Shaping a small helical binder for an Aha1-like domain

A phenylalanine sits in a loop at one side of this binding site, beside a proline and near hydrophobic strands and a helix bearing charged residues. The target is the Activator of Hsp90 ATPase homologue 1/2-like C-terminal domain-containing protein from Sphingomonadales.

Target sequence: MTDPAAVHGNFTIKRRYPATPAKVFAACADPAIKKTWYAESDTHEIKAFESDFRVGGAERLTYLFGPDTPFPGVELTNEGVFHDIVDGRRIIISSRMGIAGRPISVALETMEVAEADGGTDLTCTFQGVFFEGSDGRAMREQGWSDLLDRLGRLLVG

Starting binder, 66 residues: SSEEDKKELKAMQPDLSEAVSMIKNGASKEEVKKRYDEIVEKFSGSKNYDVWQLLAVMRVVIAMMP

The predicted pose of the binder on its target:
Amino acid sequence: MTDPAAVHGNFTIKRRYPATPAKVFAACADPAIKKTWYAESDTHEIKAFESDFRVGGAERLTYLFGPDTPFPGVELTNEGVFHDIVDGRRIIISSRMGIAGRPISVALETMEVAEADGGTDLTCTFQGVFFEGSDGRAMREQGWSDLLDRLGRLLVG
Amino acid sequence: SSEEDKKELKAMQPDLSEAVSMIKNGASKEEVKKRYDEIVEKFSGSKNYDVWQLLAVMRVVIAMMP
Repeated sequence: MTDPAAVHGNFTIKRRYPATPAKVFAACADPAIKKTWYAESDTHEIKAFESDFRVGGAERLTYLFGPDTPFPGVELTNEGVFHDIVDGRRIIISSRMGIAGRPISVALETMEVAEADGGTDLTCTFQGVFFEGSDGRAMREQGWSDLLDRLGRLLVG
Repeated sequence: SSEEDKKELKAMQPDLSEAVSMIKNGASKEEVKKRYDEIVEKFSGSKNYDVWQLLAVMRVVIAMMP
């Protein structure tokens, strides 16, 4: 009997968006807006997306993969707690992610928003622990990079 | 676009279904991992979040094999 390995993995992604800091911050803060770029997908049904945007509030996401995928009925869960909110500037959330009932990661995720020439700089910092059989740091970073590109498309539309 | 994203996902489905079929047919973890690595390389340039999410799920499924 062995305990599952745990591997630390961290990354930082920076994006410049042609939108005001207030608009970029709102896209991370307002659950209705965040749902569109962060949770909606062609491969799963959103079973639940709940966000209590306050320090100590919970943010919960449950996906159910559909019959058009090779994983029908598989669930992905992401359970988080907001630890710090500085209006218009910073959001810090911890999260625990699971797939098919298997915990895959625990992380601290920081979004920082700053005015820049021509728009807004967003910095996403991920500091996590990946359990045995998880997607790992490199794949998680690519997923976050793609999500932040989705956010960019939302902001210009 | 959504249409281009859906086309890429449709192109990926046979590859992932083959890997799942290999598991169901008793292939070893090593055999499935090798096929998975080929799929990852084939789609490594994708900017579609859903492609990467399916790859992540497949990796977890393989890790759950005995």

All structures and binding outcomes here are computed, not measured. Each step compares a variant with the current lead, whose sequence changes only when the variant ranks higher.

Binder Val61, in helix 3, rests against that loop residue, target Phe71. Does V61I improve affinity? Yes, predicted affinity rises, and the swap is kept. Ile61 meets the same ring, and its extra carbon probably makes a snugger fit.

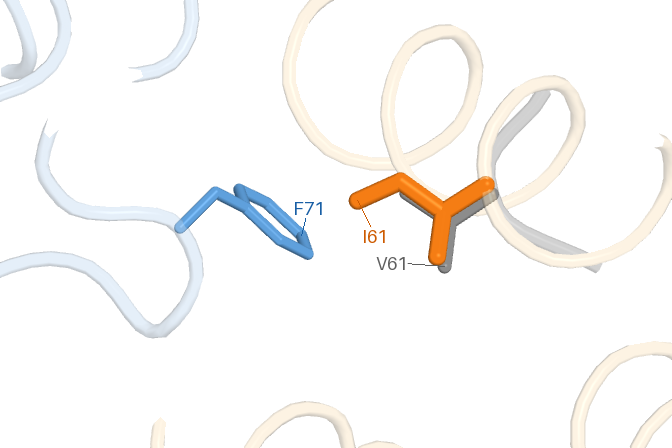
V61I beside target Phe71, with the old side chain gray, the new one orange and target residues blue. In every panel, a dashed line is a polar contact in that particular model; a bond that most other predictions lack is treated as absent in the text.

Binder Gln53 hydrogen-bonds to target His44 and touches Tyr63, Phe65 and Leu76. Which way would binding move with Q53N? Probably nowhere: the prediction is about level, and the current lead stays. The shorter amide still reaches target Phe65 and bonds to Tyr63 instead, which may offset its losses.

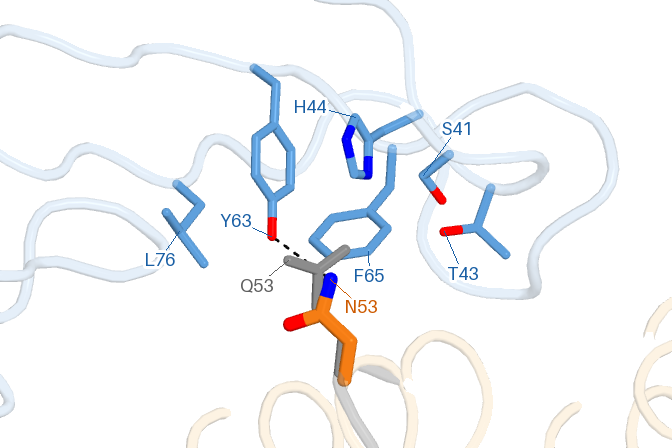
Q53N among target His44, Tyr63, Phe65 and Leu76.

Binder Tyr49 lies against target Gly143 and Leu147, its backbone bonded to Asp146. Should we worry about changing it along with Gln53, in Y49Q + Q53S? Yes, binding is predicted to worsen. Gln49 keeps both neighbours but loses the backbone bond, while Ser53 retains only target Phe65. Either swap could be responsible.

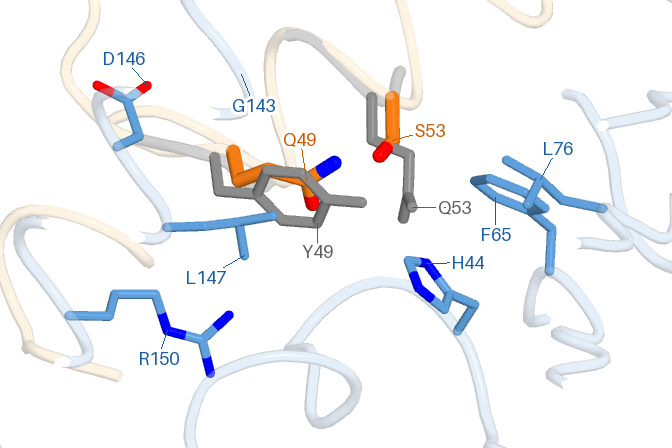
Y49Q + Q53S with target His44, Phe65, Gly143, Asp146 and Leu147.

Binder Ala56 touches target Asp135. Would the much bulkier A56Y raise affinity? Yes, modelled affinity improves, making this the current lead. Tyr56 spans target Asp135, Met139 and Arg140 and hydrogen-bonds to the Met139 backbone, apparently filling unused space. Binder Asn48 and Trp52 also gain hydrogen bonds, to target Arg150 and Asp146 respectively.

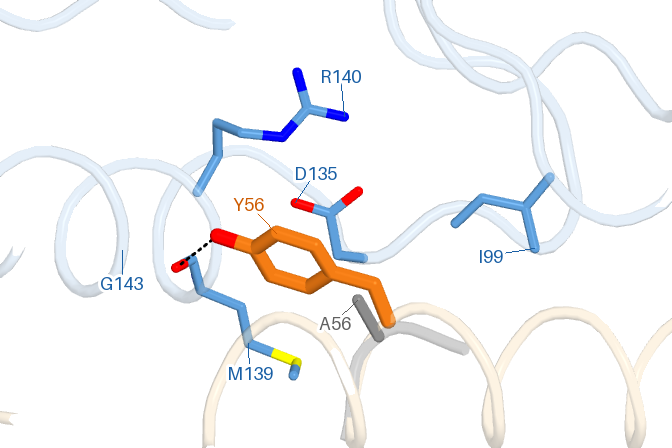
A56Y with target Asp135, Met139 and Arg140.

Binder Asp50 forms a salt bridge with target Arg150, touches Thr43, and hydrogen-bonds to Ser41 and the backbone of Asp42, whose like charge lies close. Where would D50Q send binding? Far downward, by the prediction. The variant cannot be placed reliably on the target, so its contacts are unknown, but the lost charge is a plausible cause.

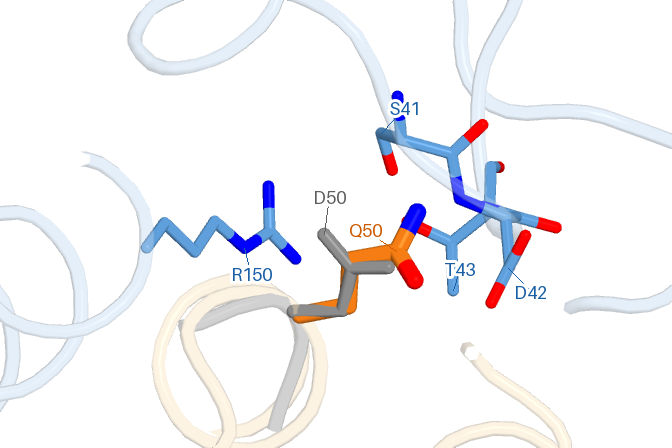
D50Q laid onto the earlier design's pose, with target Ser41, Asp42, Thr43 and Arg150.

In helix 1, binder Leu9 leans on target Thr43. Is L9A a risk? Yes, computed binding weakens. Alanine hardly reaches that threonine, and binder Asp50 and Leu54 lose touch with it too, suggesting that leucine helps seat this target loop.

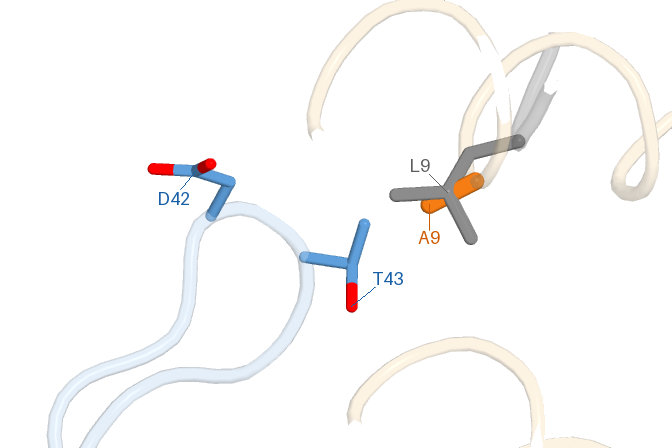
L9A beside target Asp42 and Thr43.

Binder Tyr36, in helix 2, only grazes target Met139. Does Y36T help? No, predicted affinity is steady, and the swap is set aside. Thr36 has no lasting target contact, but there was probably little to lose.

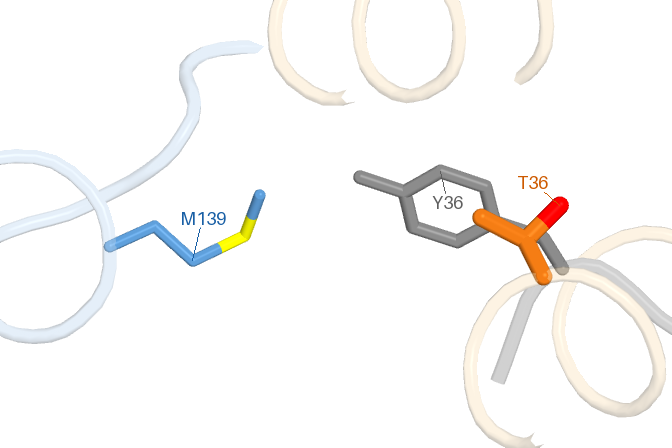
Y36T near target Met139.

Binder Val60 nestles against target Ile99 and Arg102. If the current lead acquires V60N, how does binding move? Sharply downward in the model. Asn60 keeps target Ile99 and bonds to the Gly133 backbone, but binder Asn48 loses its bonds to target Asp146 and Arg150. A polar amide may fit this partly hydrophobic spot poorly enough to shift the binder.

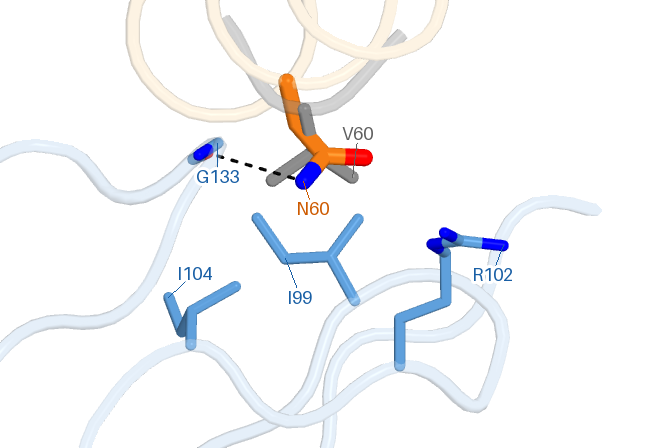
V60N with target Ile99, Arg102, Ile104 and Gly133.

Binder Asn48 makes those bonds from a loop, reaching target Asp146 with its backbone and Arg150 with its side chain. Might N48Y harm binding? Yes, a large loss is predicted. Tyr48 merely brushes target Asp146 and makes neither bond, so the ring seems unable to stand in for the compact amide.

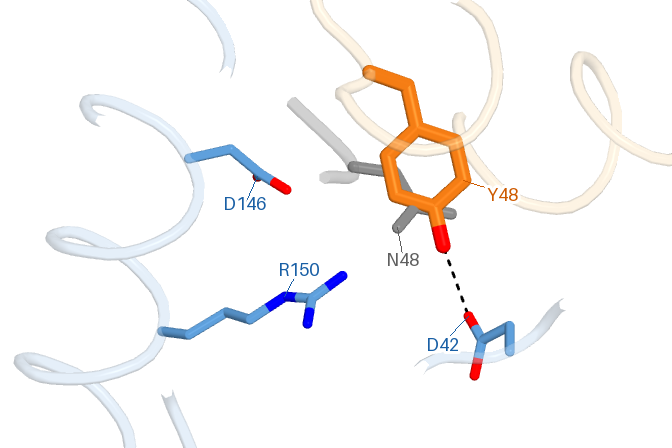
N48Y with target Asp42, Asp146 and Arg150.

Return to binder Asp50, between target Ser41 and Arg150. Can D50T improve affinity? No, predicted affinity drops steeply, and no trustworthy bound arrangement emerges. Threonine can hydrogen-bond, but presumably cannot replace a carboxylate facing arginine.

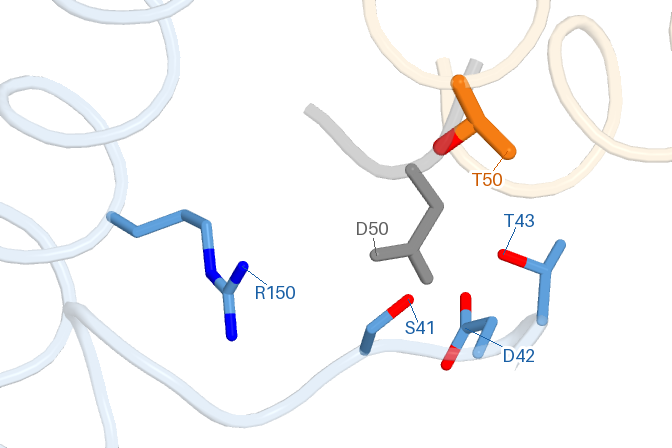
D50T with target Ser41, Asp42, Thr43 and Arg150.

Binder Leu55 sits against target Met139. Which direction does L55M take binding? Neither, as the prediction stays about flat, and leucine remains. Met55 holds the same partner, which binder Val40 now touches too. Either hydrophobic side chain appears adequate.

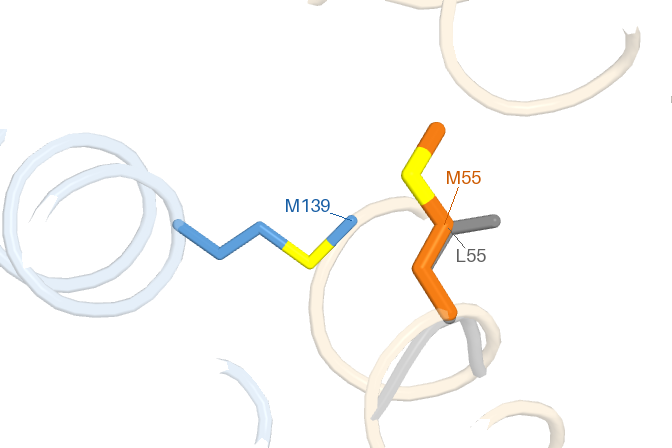
L55M beside target Met139.

D50H puts a ring where binder Asp50 links target Ser41, Asp42 and Arg150. Is that cause for concern? Yes, binding is expected to be far worse. His50 engages only target Thr43, and binder Asn48 loses its bonds as well. All three replacements remove the negative charge, which suggests that the salt bridge and its surrounding bonds outweigh any repulsion from target Asp42.

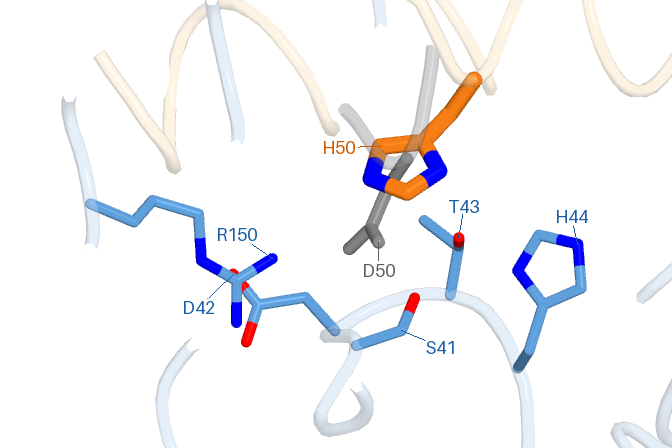
D50H with target Ser41, Asp42, Thr43 and Arg150.

Binder Asp5 has no stable target partner, while Val60 contacts target Ile99 and Arg102. Does D5E + V60A strengthen binding? Yes, the prediction improves, and both swaps enter the current lead. The longer Glu5 forms a salt bridge with target Arg153, and Ala60 keeps Ile99. The new charge pair, relief of crowding or both may account for the gain.

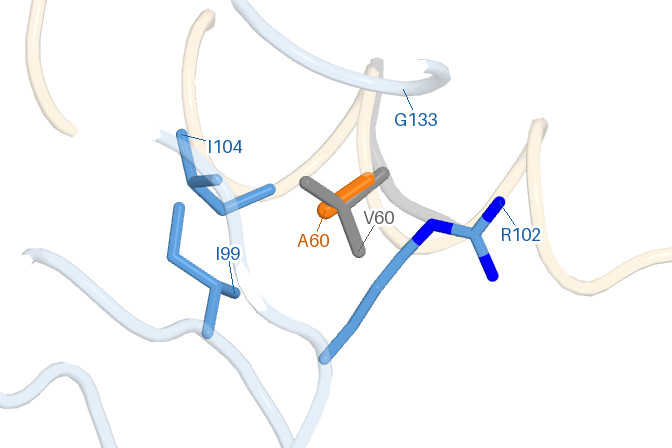
V60A with target Ile99, Arg102, Ile104 and Gly133.

Binder Tyr56 covers target Asp135, Met139 and Arg140, and Ala60 touches Ile99. Where does binding go with Y56A + A60V, which restores the starting residues? Downward, the model says. Ala56 keeps only target Asp135, although Val60 reaches Ile99, Arg102, Ile104 and Ser134. Given its earlier solo gain, the missing tyrosine is a likely contributor, but this step cannot separate the two.

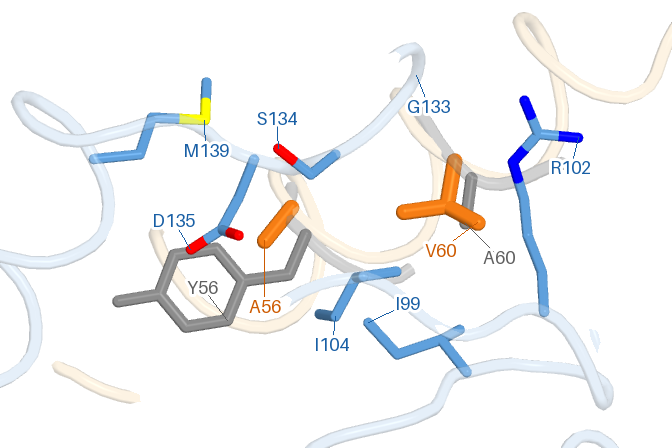
Y56A + A60V with target Ile99, Arg102, Ile104, Asp135 and Met139.

Binder Lys47, in a loop, just skims target Asp146. Need we worry about K47I? Yes, predicted binding declines. Ile47 makes equally faint contact, so the contacts offer no clear explanation, though losing a positive charge near an aspartate might matter.

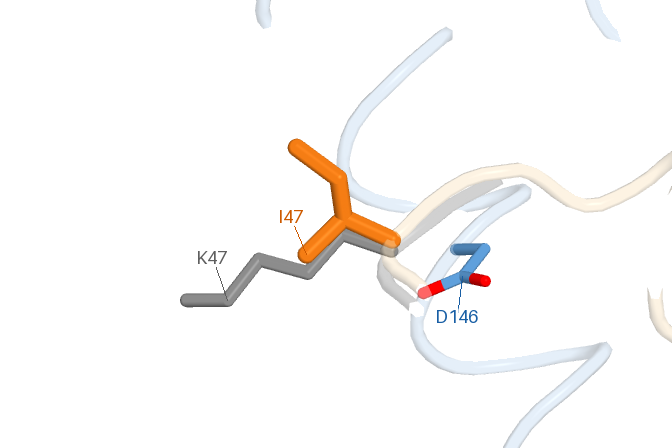
K47I near target Asp146.

Binder Gln13 hydrogen-bonds to the backbone of target Asp68. Does Q13K add affinity? No, computed affinity holds about steady, and glutamine stays. Lysine keeps the bond and lies against the same aspartate, so either donor seems to serve.

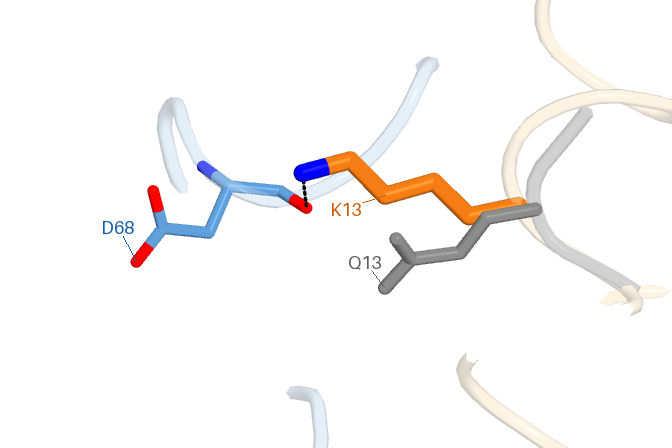
Q13K beside target Asp68.

Binder Tyr36 lightly touches target Met139, and Ala60 meets Ile99. How would binding respond to Y36T + A60Q? It is predicted to fall a long way. Thr36 loses contact, Gln60 touches target Ile99 and Ile104, and binder Asn48 loses its bond to target Arg150. Since Y36T alone was neutral earlier, suspicion falls on Gln60, another polar amide at this position.

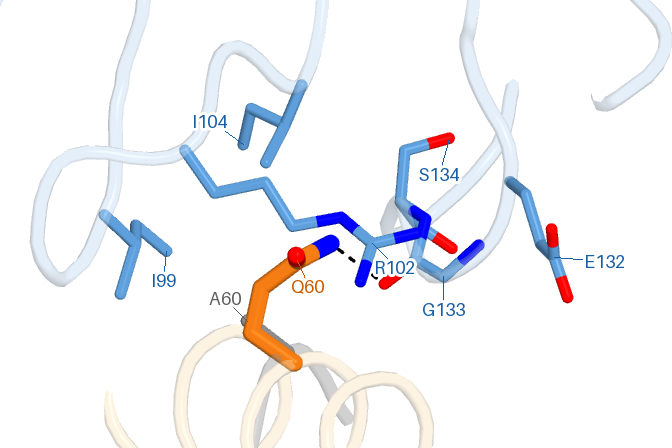
A60Q with target Ile99, Arg102, Ile104 and Gly133.

Binder Gln53 bonds to target His44, and Tyr56 to the Met139 backbone. Could Q53S + Y56A damage binding? Yes, it weakens in the prediction. Ser53 bonds to target Thr43 instead, Ala56 makes only glancing contacts, and binder Trp52 loses its bond to target Asp146. Shrinking both side chains probably leaves the interface underfilled.

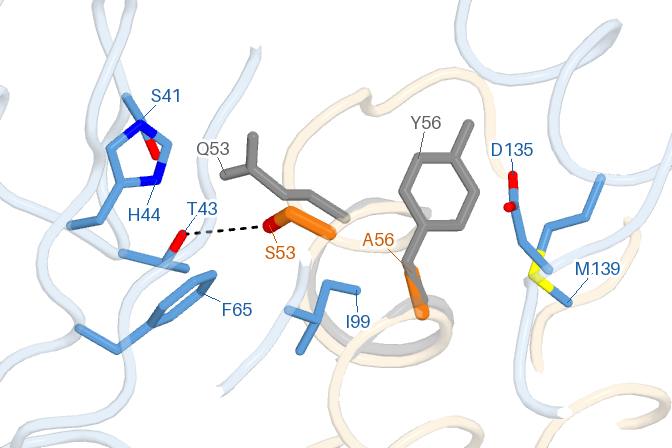
Q53S + Y56A with target Thr43, His44, Phe65, Asp135 and Met139.

Besides bonding to target His44, binder Gln53 rests against target Tyr63 and Phe65. Does Q53E, similar in shape but charged, improve affinity? Yes, predicted affinity rises, and the swap is kept. Glu53 holds the bond to target His44 and touches Phe65 and Leu76. A carboxylate may be a better partner for the histidine while preserving glutamine's reach.

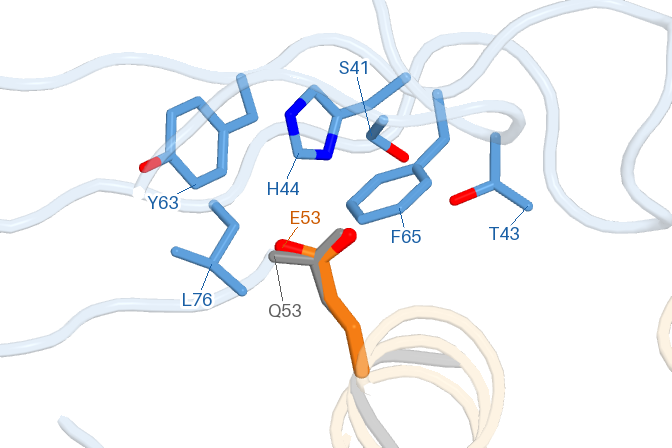
Q53E among target His44, Tyr63, Phe65 and Leu76.

The best design in the series carries D5E + Q53E + A56Y + V60A + V61I. It ranks far above the start in predicted binding, and its interface is modelled with confidence.

Its sequence: SSEEEKKELKAMQPDLSEAVSMIKNGASKEEVKKRYDEIVEKFSGSKNYDVWELLYVMRAIIAMMP

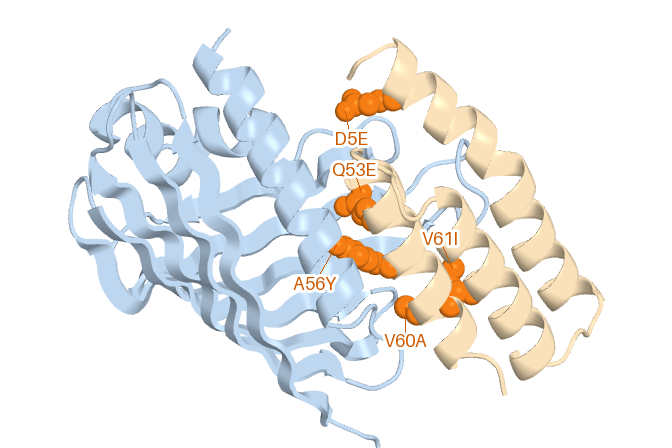
The whole final complex, with the target pale blue, the binder pale orange and side chains that differ from the start as orange spheres.

What, then, does this target want? The predictions favor an interface carried by binder helix 3 and the loop before it, anchored by Asp50 and Asn48 at target Arg150. Along that helix they favor glutamate at 53 facing target His44, tyrosine at 56 over target Met139 and Arg140, and isoleucine at 61 against target Phe71. Binder Trp52, Leu54 and Val57 add hydrophobic contact, though none was varied.

At the edges, the predictions favor keeping binder Leu9 and Lys47. They also favor Glu5, facing target Arg153, together with a small nonpolar Ala60, although that gain belongs to the pair. Binder positions 13, 36 and 55 tolerate the single swaps tried. The changes to avoid are removing the carboxylate at 50, putting a bulky ring at 48, placing a polar amide at 60, and trimming 9 or 56 to alanine.